Editing a nanobody against a Burkholderiaceae type IV secretion system protein

The target is a type IV secretion system protein from Burkholderiaceae, possibly a single domain of it.

Target sequence: MVKQLAAYNPDDQAKRTAIKQDVEHWFTIEPVLTDDIRTSRLAKNINAVKAKMIGNAKNQFASWISDDKPFDQITTNPKLVREPKVTNVSLLEDSTVVVEFTTSTRQSPADKPVEVRFALTMRYQIIPPTAEDVLGTNPYGLYYPFFTLQKTGA

Starting nanobody, numbered sequentially like the target: QVQLQESGGGLVQAGGSLRLSCAASGTILRINDVGWYRQAPGKEREFVATIVGRGKLFYADSVKGRFTISRDNAKNTVYLQMNSLKPEDTAVYYCAVDEVSEDGVLSFELYWGQGTQVTVSS

Here is the predicted structure of the unmutated complex.
């Protein structure tokens, strides 16, 4: 009998770390330090997350961008900062993950932040990474075919 | 802008095969992924198969082993070979492309074709 090797068990902590980083790249808004927002770290990080979205999640991610408008926000207010804080990453059966996190958003350094709580449920798949993936932004070969994002408190 | 034209749909008996084509024209951007989606009457559009990057293939569980996605870059065309068709495969099949995000591309909308009807009779 050929034993099917899955990287799930030995690499669970690596999965949690990679998923946490994806959520951080997804929800962070920080000052744009370049002449062009298209070359900013914000754009780079969001595009790295987009590249991991497949199938139905492509549409879901496009809808999220249209609703959240992260590039419009920072363009309209260059002092705006949004900081996500991941509080829990729960790997469930059937390649499902639940990420609990908050965002802390302030319009300027002098303002009190507005905090919002979220639960992000995602399906994920792992495809063995190529050398290009390892050198780039997806060293674990992580892809998300579906997600739901729920605001759980403010 | 990118325009997509699907073809190859039709009526086929269960167990039969069809090959769908998606020809792209007006291509001015690198494509991050290209894929097939389908929508049955009264249902939401669902993912079928996609090619990501240089050739990573993803399939919905319902079609894995029966459908094969492929690409001919010289003809700027993507194919969906559908074998062992079942009545539940009946739907309008859509081709969609996602632009390659390179250094701050800010568009996240997919470009969709017009669709081609596939009907599988029992």
């Amino acid at each position: 009998m050929v034993k099917q090797l899955a990287a799930y068990n030995p690499d669970d902590q690596a999965k949690r770390t990679a998923i946490k980083q994806d959520v951080e790249h997804w929800f962070t808004i920080e000052p744009v330090l370049t002449d062009d927002i298209r070359t900013s770290r914000l754009a780079k990080n969001i595009n790295a997350v987009k590249a991991k979205m497949i199938g139905n999640a492509k549409n879901q991610f496009a809808s999220w961008i249209s609703d959240d408008k992260p590039f419009d926000q920072i363009t309209t207010n260059p002092k705006l900062v949004r900081e996500p804080k991941v509080t829990n990453v729960s790997l469930l059966e059937d390649s499902t993950v639940v990420v609990e996190f908050t965002t802390s958003t302030r319009q300027s350094p002098a303002d009190k932040p507005v905090e919002v709580r979220f639960a992000l449920t995602m399906r994920y798949q792992i495809i063995p990474p190529t050398a290009e993936d390892v050198l780039g932004t997806n060293p674990y070969g992580l892809y998300y075919p579906f997600f739901t994002l729920q605001k759980t408190g403010a | 802008q990118v325009q997509l034209q699907e073809s190859g749909g039709g009526l086929v008996q269960a167990g039969g095969s069809l090959r769908l084509s998606c020809a792209a024209s007006g291509t001015i951007l690198r494509i991050n992924d290209v894929g097939w989606y389908r929508q049955a009457p009264g249902k939401e559009r669902e993912f079928v198969a996609t090619i990501v990057g240089r050739g990573k293939l993803f399939y919905a569980d319902s079609v894995k082993g029966r459908f094969t996605i492929s690409r001919d870059n010289a003809k700027n065309t993507v194919y969906l070979q559908m074998n062992s068709l079942k009545p539940e495969d009946t739907a309008v099949y859509y081709c969609a492309v996602d632009e390659v995000s390179e250094d701050g591309v800010l568009s996240f909308e997919l470009y969709w074709g017009q669709g081609t009807q596939v009907t599988v009779s029992s």

All structures and binding outcomes here are computed, and none has been measured.

The first mutant combines F58V and F108I and is predicted to be strongly deleterious. In the parent, the binder's Phe58 in CDR2 rests on target Ile54, Ile127 and Tyr143, while Phe108 in CDR3 lies among target Ile46, Lys50, Phe61, Ala62, Ile65 and Phe71. The mutant cannot be placed reliably on the target. Smaller branched side chains probably underfill these largely hydrophobic sites, though either edit could be responsible.

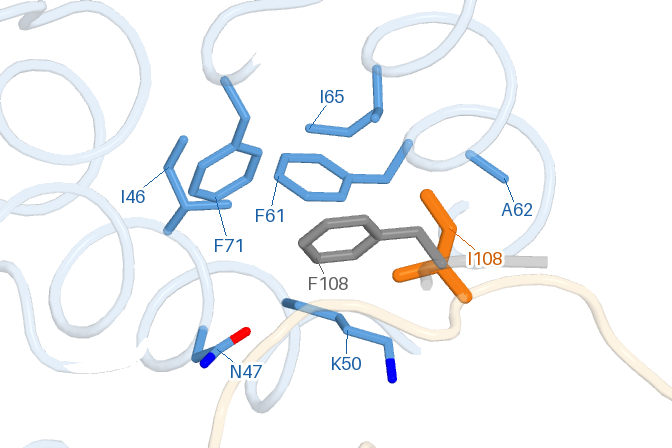
F108I, with the old side chain gray, the new one orange, and target residues including Ile46, Phe61, Ile65 and Phe71 blue. Dashes in these pictures mark polar contacts in a single prediction; the discussion ignores those that don't recur across predictions.

E99P with D103E, both in CDR3, is predicted to be beneficial. Pro99 gives up a backbone hydrogen bond to target Lys50, and Glu103, like the aspartate before it, only grazes the target near Thr39. Elsewhere, binder Asn32, Val52 and Lys56 gain packing on target Ala51, Tyr143 and Ile127 respectively, while Phe108 loses target Phe61 and Ala62. Proline may stiffen the loop usefully, but the edited residues' own contacts do not explain the gain. This mutant becomes the parent.

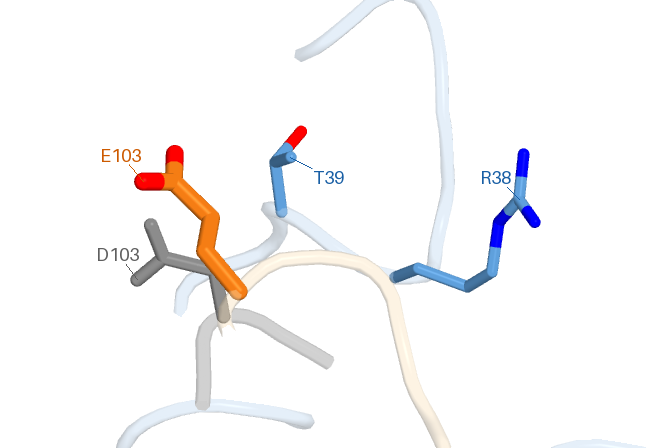
D103E beside target Arg38 and Thr39.

For E103R, L106I and S107N, the predicted effect is neutral. Position 103 remains at the fringe despite its reversed charge, and Ile106 sits against target Arg38 and Phe71 just as leucine does. Asn107 drops the serine's backbone hydrogen bond to target Lys50. This stretch of CDR3 seems tolerant, and the parent is unchanged.

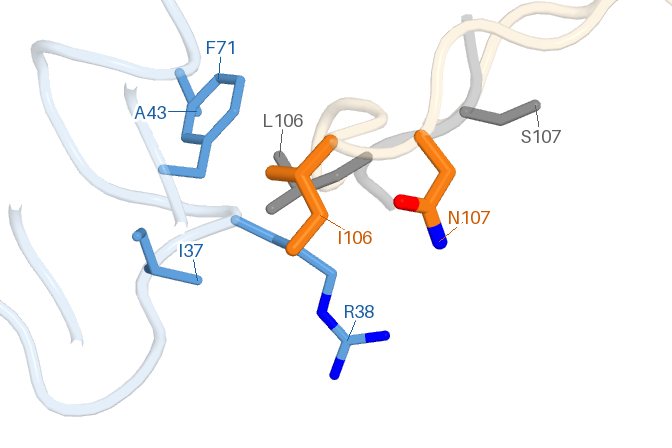
L106I and S107N near target Ile37, Arg38 and Phe71.

Pairing K56D with G104W is predicted to be deleterious. The binder's Lys56 forms a salt bridge with target Asp133, hydrogen-bonds to Tyr143 and packs against Ile127 and Tyr143. Aspartate keeps almost none of this and brings a negative charge toward an acidic patch. Trp104 also loses the glycine's backbone hydrogen bonds to target Arg38, so the cost cannot be assigned to one edit.

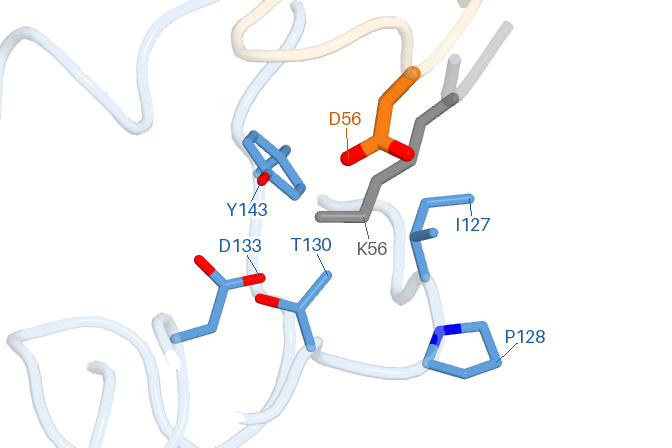
K56D with target Ile127, Asp133 and Tyr143.

The mutant carrying S101L and L110Y is also predicted to be deleterious. Leu101 still packs on target Asn47, now hydrogen-bonding to it through the backbone. Tyr110 extends the leucine's contact with target Lys58 to Lys50 and Ala62, and adds a hydrogen bond to the Lys58 backbone. The contacts offer no clear reason for the loss, and show that touching more of the target need not improve a design.

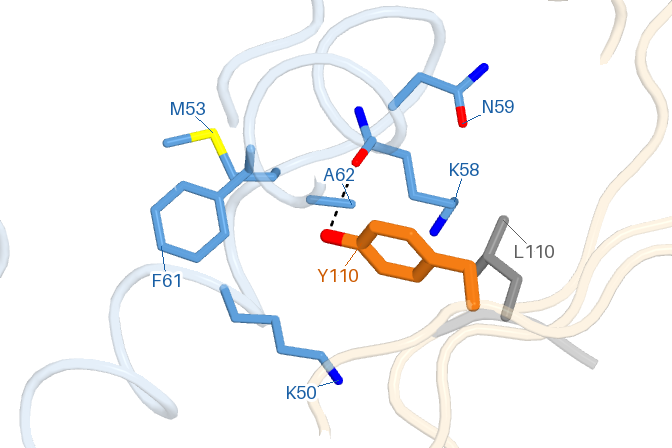
L110Y among target Lys50, Lys58 and Ala62.

V52N, D98R and P99D together are predicted to be severely deleterious. In the parent, binder Asp98 forms salt bridges with target Lys50 and Lys58, Val52 packs on target Tyr143, and Pro99 just brushes Lys50. The mutant has no dependable pose. Repulsion between an arginine and the lysines is a plausible cause, although making position 52 polar and removing the proline may contribute.

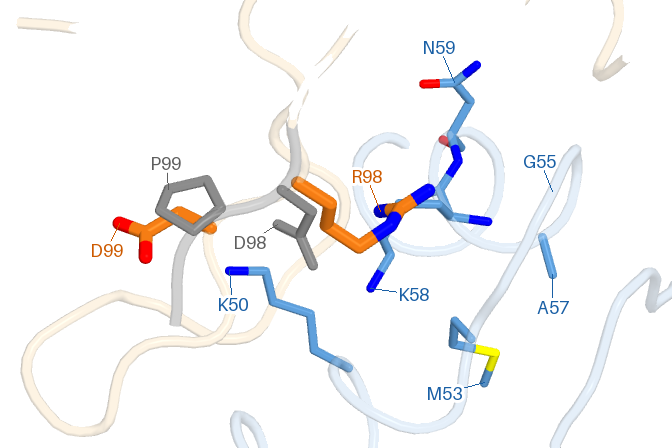
D98R and P99D, laid onto the parent's pose, near target Lys50 and Lys58.

Combining D98F with L110Y gives a mutant predicted to be deleterious. Phe98 can lie against target Lys58 but cannot replace the salt bridges to it and Lys50. Tyr110 again bonds to the Lys58 backbone, here also reaching target Asn59 and Ala62. The packing that binder Asn32, Val52 and Lys56 had gained disappears. Extra aromatic surface appears to be a poor exchange for charge pairing here.

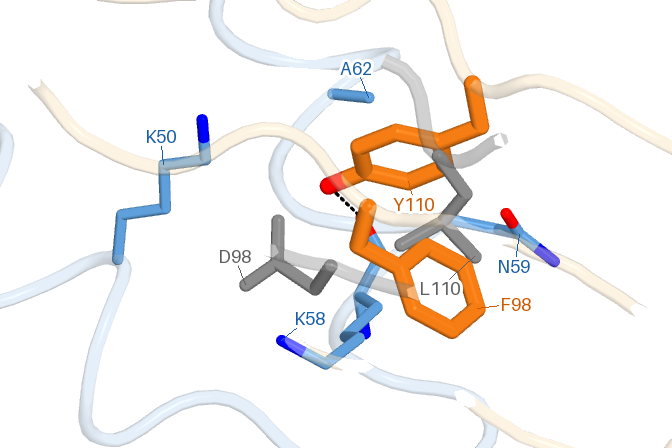
L110Y and D98F beside target Lys50, Lys58, Asn59 and Ala62.

D33S with L106M is predicted to be deleterious. Asp33 in CDR1 is the binder's other salt-bridge partner for target Lys58, which serine hardly reaches. Met106 retains target Arg38 and Phe71 and adds Ile37, while binder Val52 loses target Tyr143. Since the packing at 106 survives, the missing salt bridge is the likelier cause.

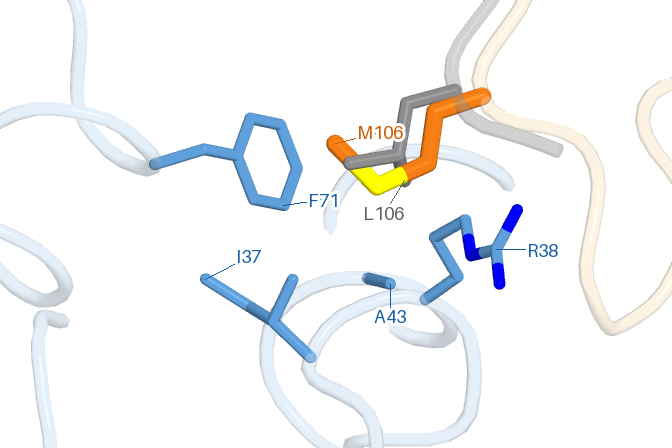
L106M against target Ile37, Arg38 and Phe71.

The prediction for L106Y with L110K is strongly deleterious. The parent's leucines pack on target Arg38 and Phe71 from position 106 and on target Lys58 from position 110, and without them no convincing complex emerges. Lys110 would put a positive charge beside Lys58, and tyrosine may be too bulky or polar at 106, but both explanations are inferences.

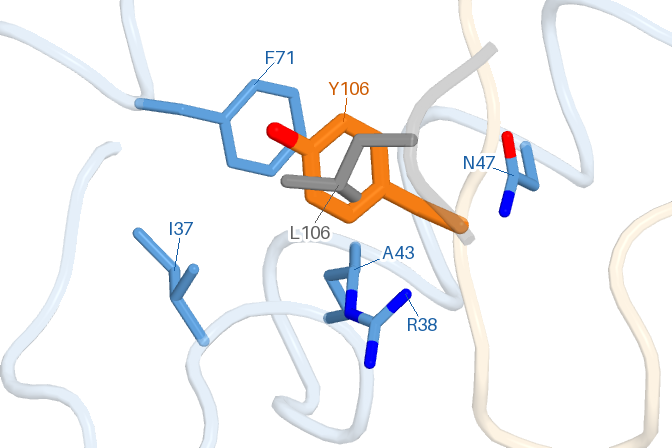
L106Y near target Ile37, Arg38 and Phe71.

D98E and S101E are jointly predicted to be deleterious. Glu98 preserves the salt bridges to target Lys50 and Lys58, whereas Glu101 loses the serine's hydrogen bond and packing with target Asn47. Binder Asn32, Val52 and Lys56 again shed packing contacts. The loss at Asn47 may be responsible, or the longer acid at 98 may shift the binder slightly.

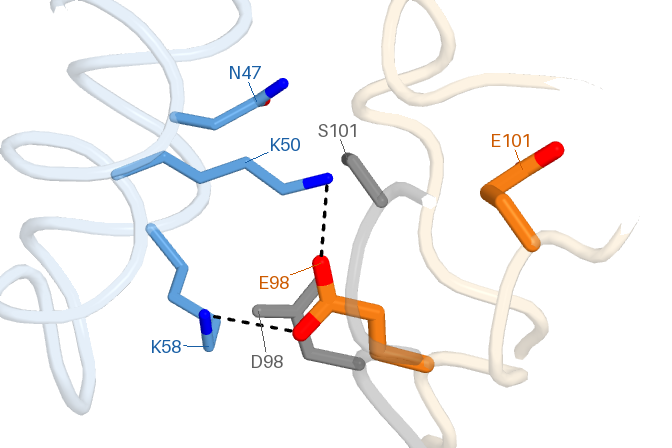
D98E and S101E with target Asn47, Lys50 and Lys58.

L106F with S107D comes out neutral in the prediction. Phe106 keeps target Arg38 and trades Phe71 for Ile37. Asp107 loses the backbone hydrogen bond to target Lys50, while binder Trp112 picks up target Asn59. An aromatic ring thus seems acceptable at 106, which argues against ring bulk alone as the trouble with the Tyr106 mutant. The parent stays as it is.

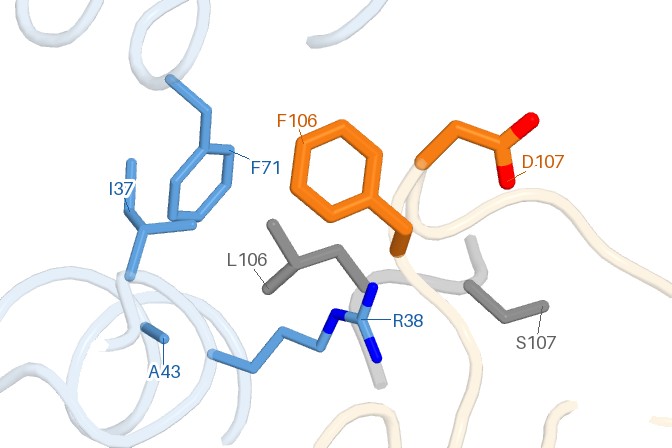
L106F and S107D near target Ile37, Arg38 and Phe71.

The combination of I28D, R30S and G104T is predicted to be beneficial. CDR1 positions 28 and 30 make no lasting contact with the target before or after, and Thr104 abandons the glycine's hydrogen bonds to target Arg38. Elsewhere, binder Asp33, Val105 and Phe108 gain packing on target Lys58, Arg38 and Phe61 respectively. Binder Asn32 and Val52 lose packing, and Ser107 its hydrogen bond. These exchanges do not clearly explain the gain, but they show that the bonds from Gly104 are dispensable, pointing back to K56D as the likelier liability in the Trp104 mutant. All three edits pass into the new parent.

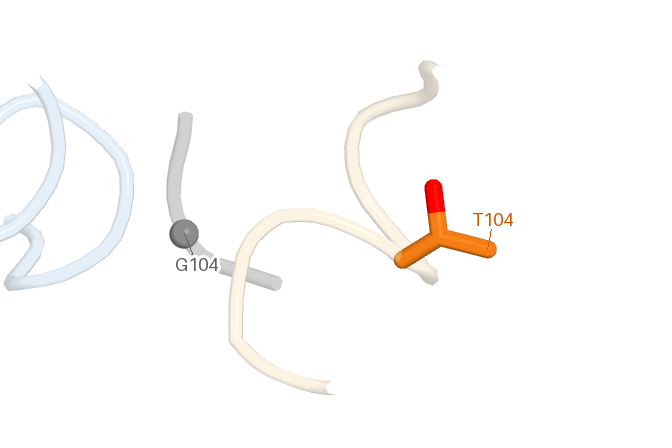
G104T, with the old binder laid onto the new pose and no target residue close enough to draw.

V52I with S107N is predicted to be beneficial. The binder's Val52 only skims target Ile54 and Tyr143, and the slightly longer isoleucine packs against both. Asn107 makes no persistent contact where serine had only a marginal one. Binder Phe58 shifts from target Ile127 and Tyr143 toward Pro145, and framework Phe47 gains packing on target Asn56. Better filling at 52 is the natural reading, although the edit is not tested alone. This mutant becomes the parent.

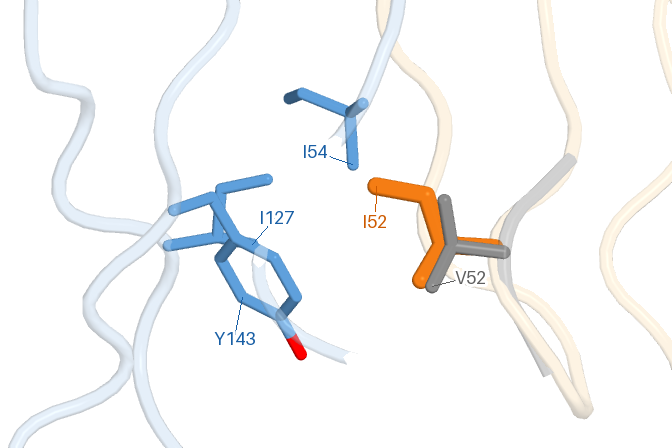
V52I with target Ile54, Ile127 and Tyr143.

Together, I52Y, K56L and N107E are predicted to be deleterious. Tyr52 keeps target Ile54 and Tyr143, reaches Lys58 and bonds to the Met53 backbone, while Glu107 makes a backbone hydrogen bond to target Lys50. Leu56 retains the lysine's packing but loses its salt bridge to target Asp133 and hydrogen bond to Tyr143. Binder Arg54 takes over both, at the expense of its own bridge to target Glu132. The acidic patch seems better served by two basic residues than by one.

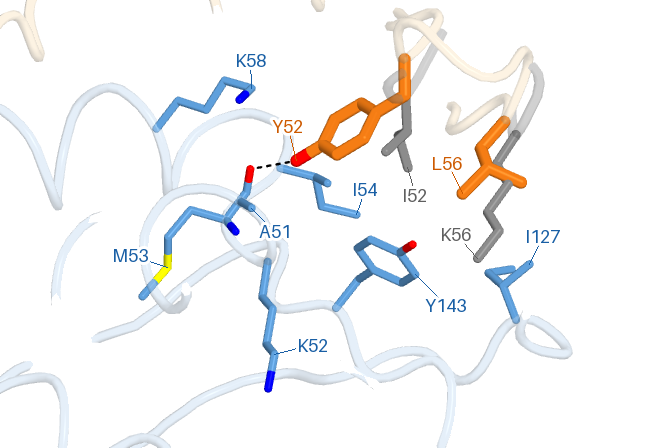
I52Y and K56L among target Met53, Ile54, Lys58, Ile127 and Tyr143.

D33L with I52Y is predicted to be deleterious. Leu33 packs on target Lys58 but forfeits the salt bridge, and Tyr52 holds target Tyr143 without Ile54. Binder Phe58 regains target Ile127 and Tyr143, but Arg54 again loses target Glu132. That loss accompanies both Tyr52 mutants, hinting that the ring displaces CDR2.

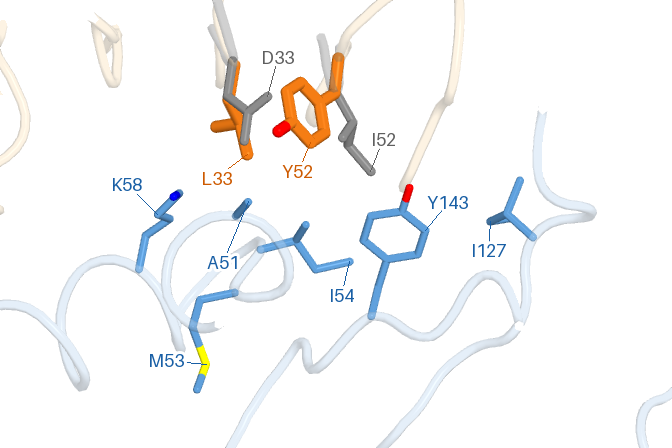
I52Y and D33L with target Ile54, Lys58 and Tyr143.

The best design carries I28D, R30S, V52I, E99P, D103E, G104T and S107N. It is predicted to bind far better than the starting nanobody, with a confidently modelled interface.

Final sequence: QVQLQESGGGLVQAGGSLRLSCAASGTDLSINDVGWYRQAPGKEREFVATIIGRGKLFYADSVKGRFTISRDNAKNTVYLQMNSLKPEDTAVYYCAVDPVSEETVLNFELYWGQGTQVTVSS

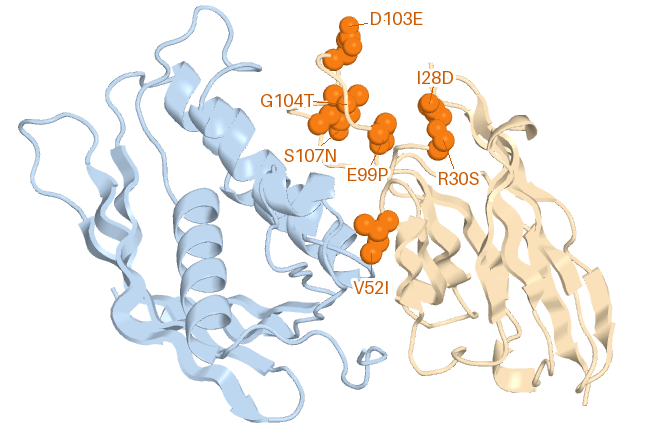
The final complex, with the target pale blue, the binder pale orange and the side chains that differ from the start as orange spheres.

The predictions favor a binder that matches two oppositely charged patches on this target, though every edit is judged in combination with others. Target Lys50 and Lys58 call for an aspartate at binder position 98, with another at 33 for Lys58. Target Glu132 and Asp133 call for the binder's Arg54 and Lys56.

Hydrophobic packing carries most of the rest. The favored designs keep Phe108 in the site around target Ile46, Phe61, Ile65 and Phe71, with Phe58 and the medium-sized Ile52 by target Ile54, and Leu110 against target Lys58. Position 106 accepts leucine, isoleucine or phenylalanine against target Arg38. Framework Tyr37 and Phe47, never varied, hold the backbone at target Gly55 and Asn56, and positions 103 and 107 tolerate varied side chains. The predictions argue against removing or reversing the paired charges, shrinking both phenylalanines at 58 and 108, placing tyrosine at 52 or 110, and putting a large side chain in place of Ser101.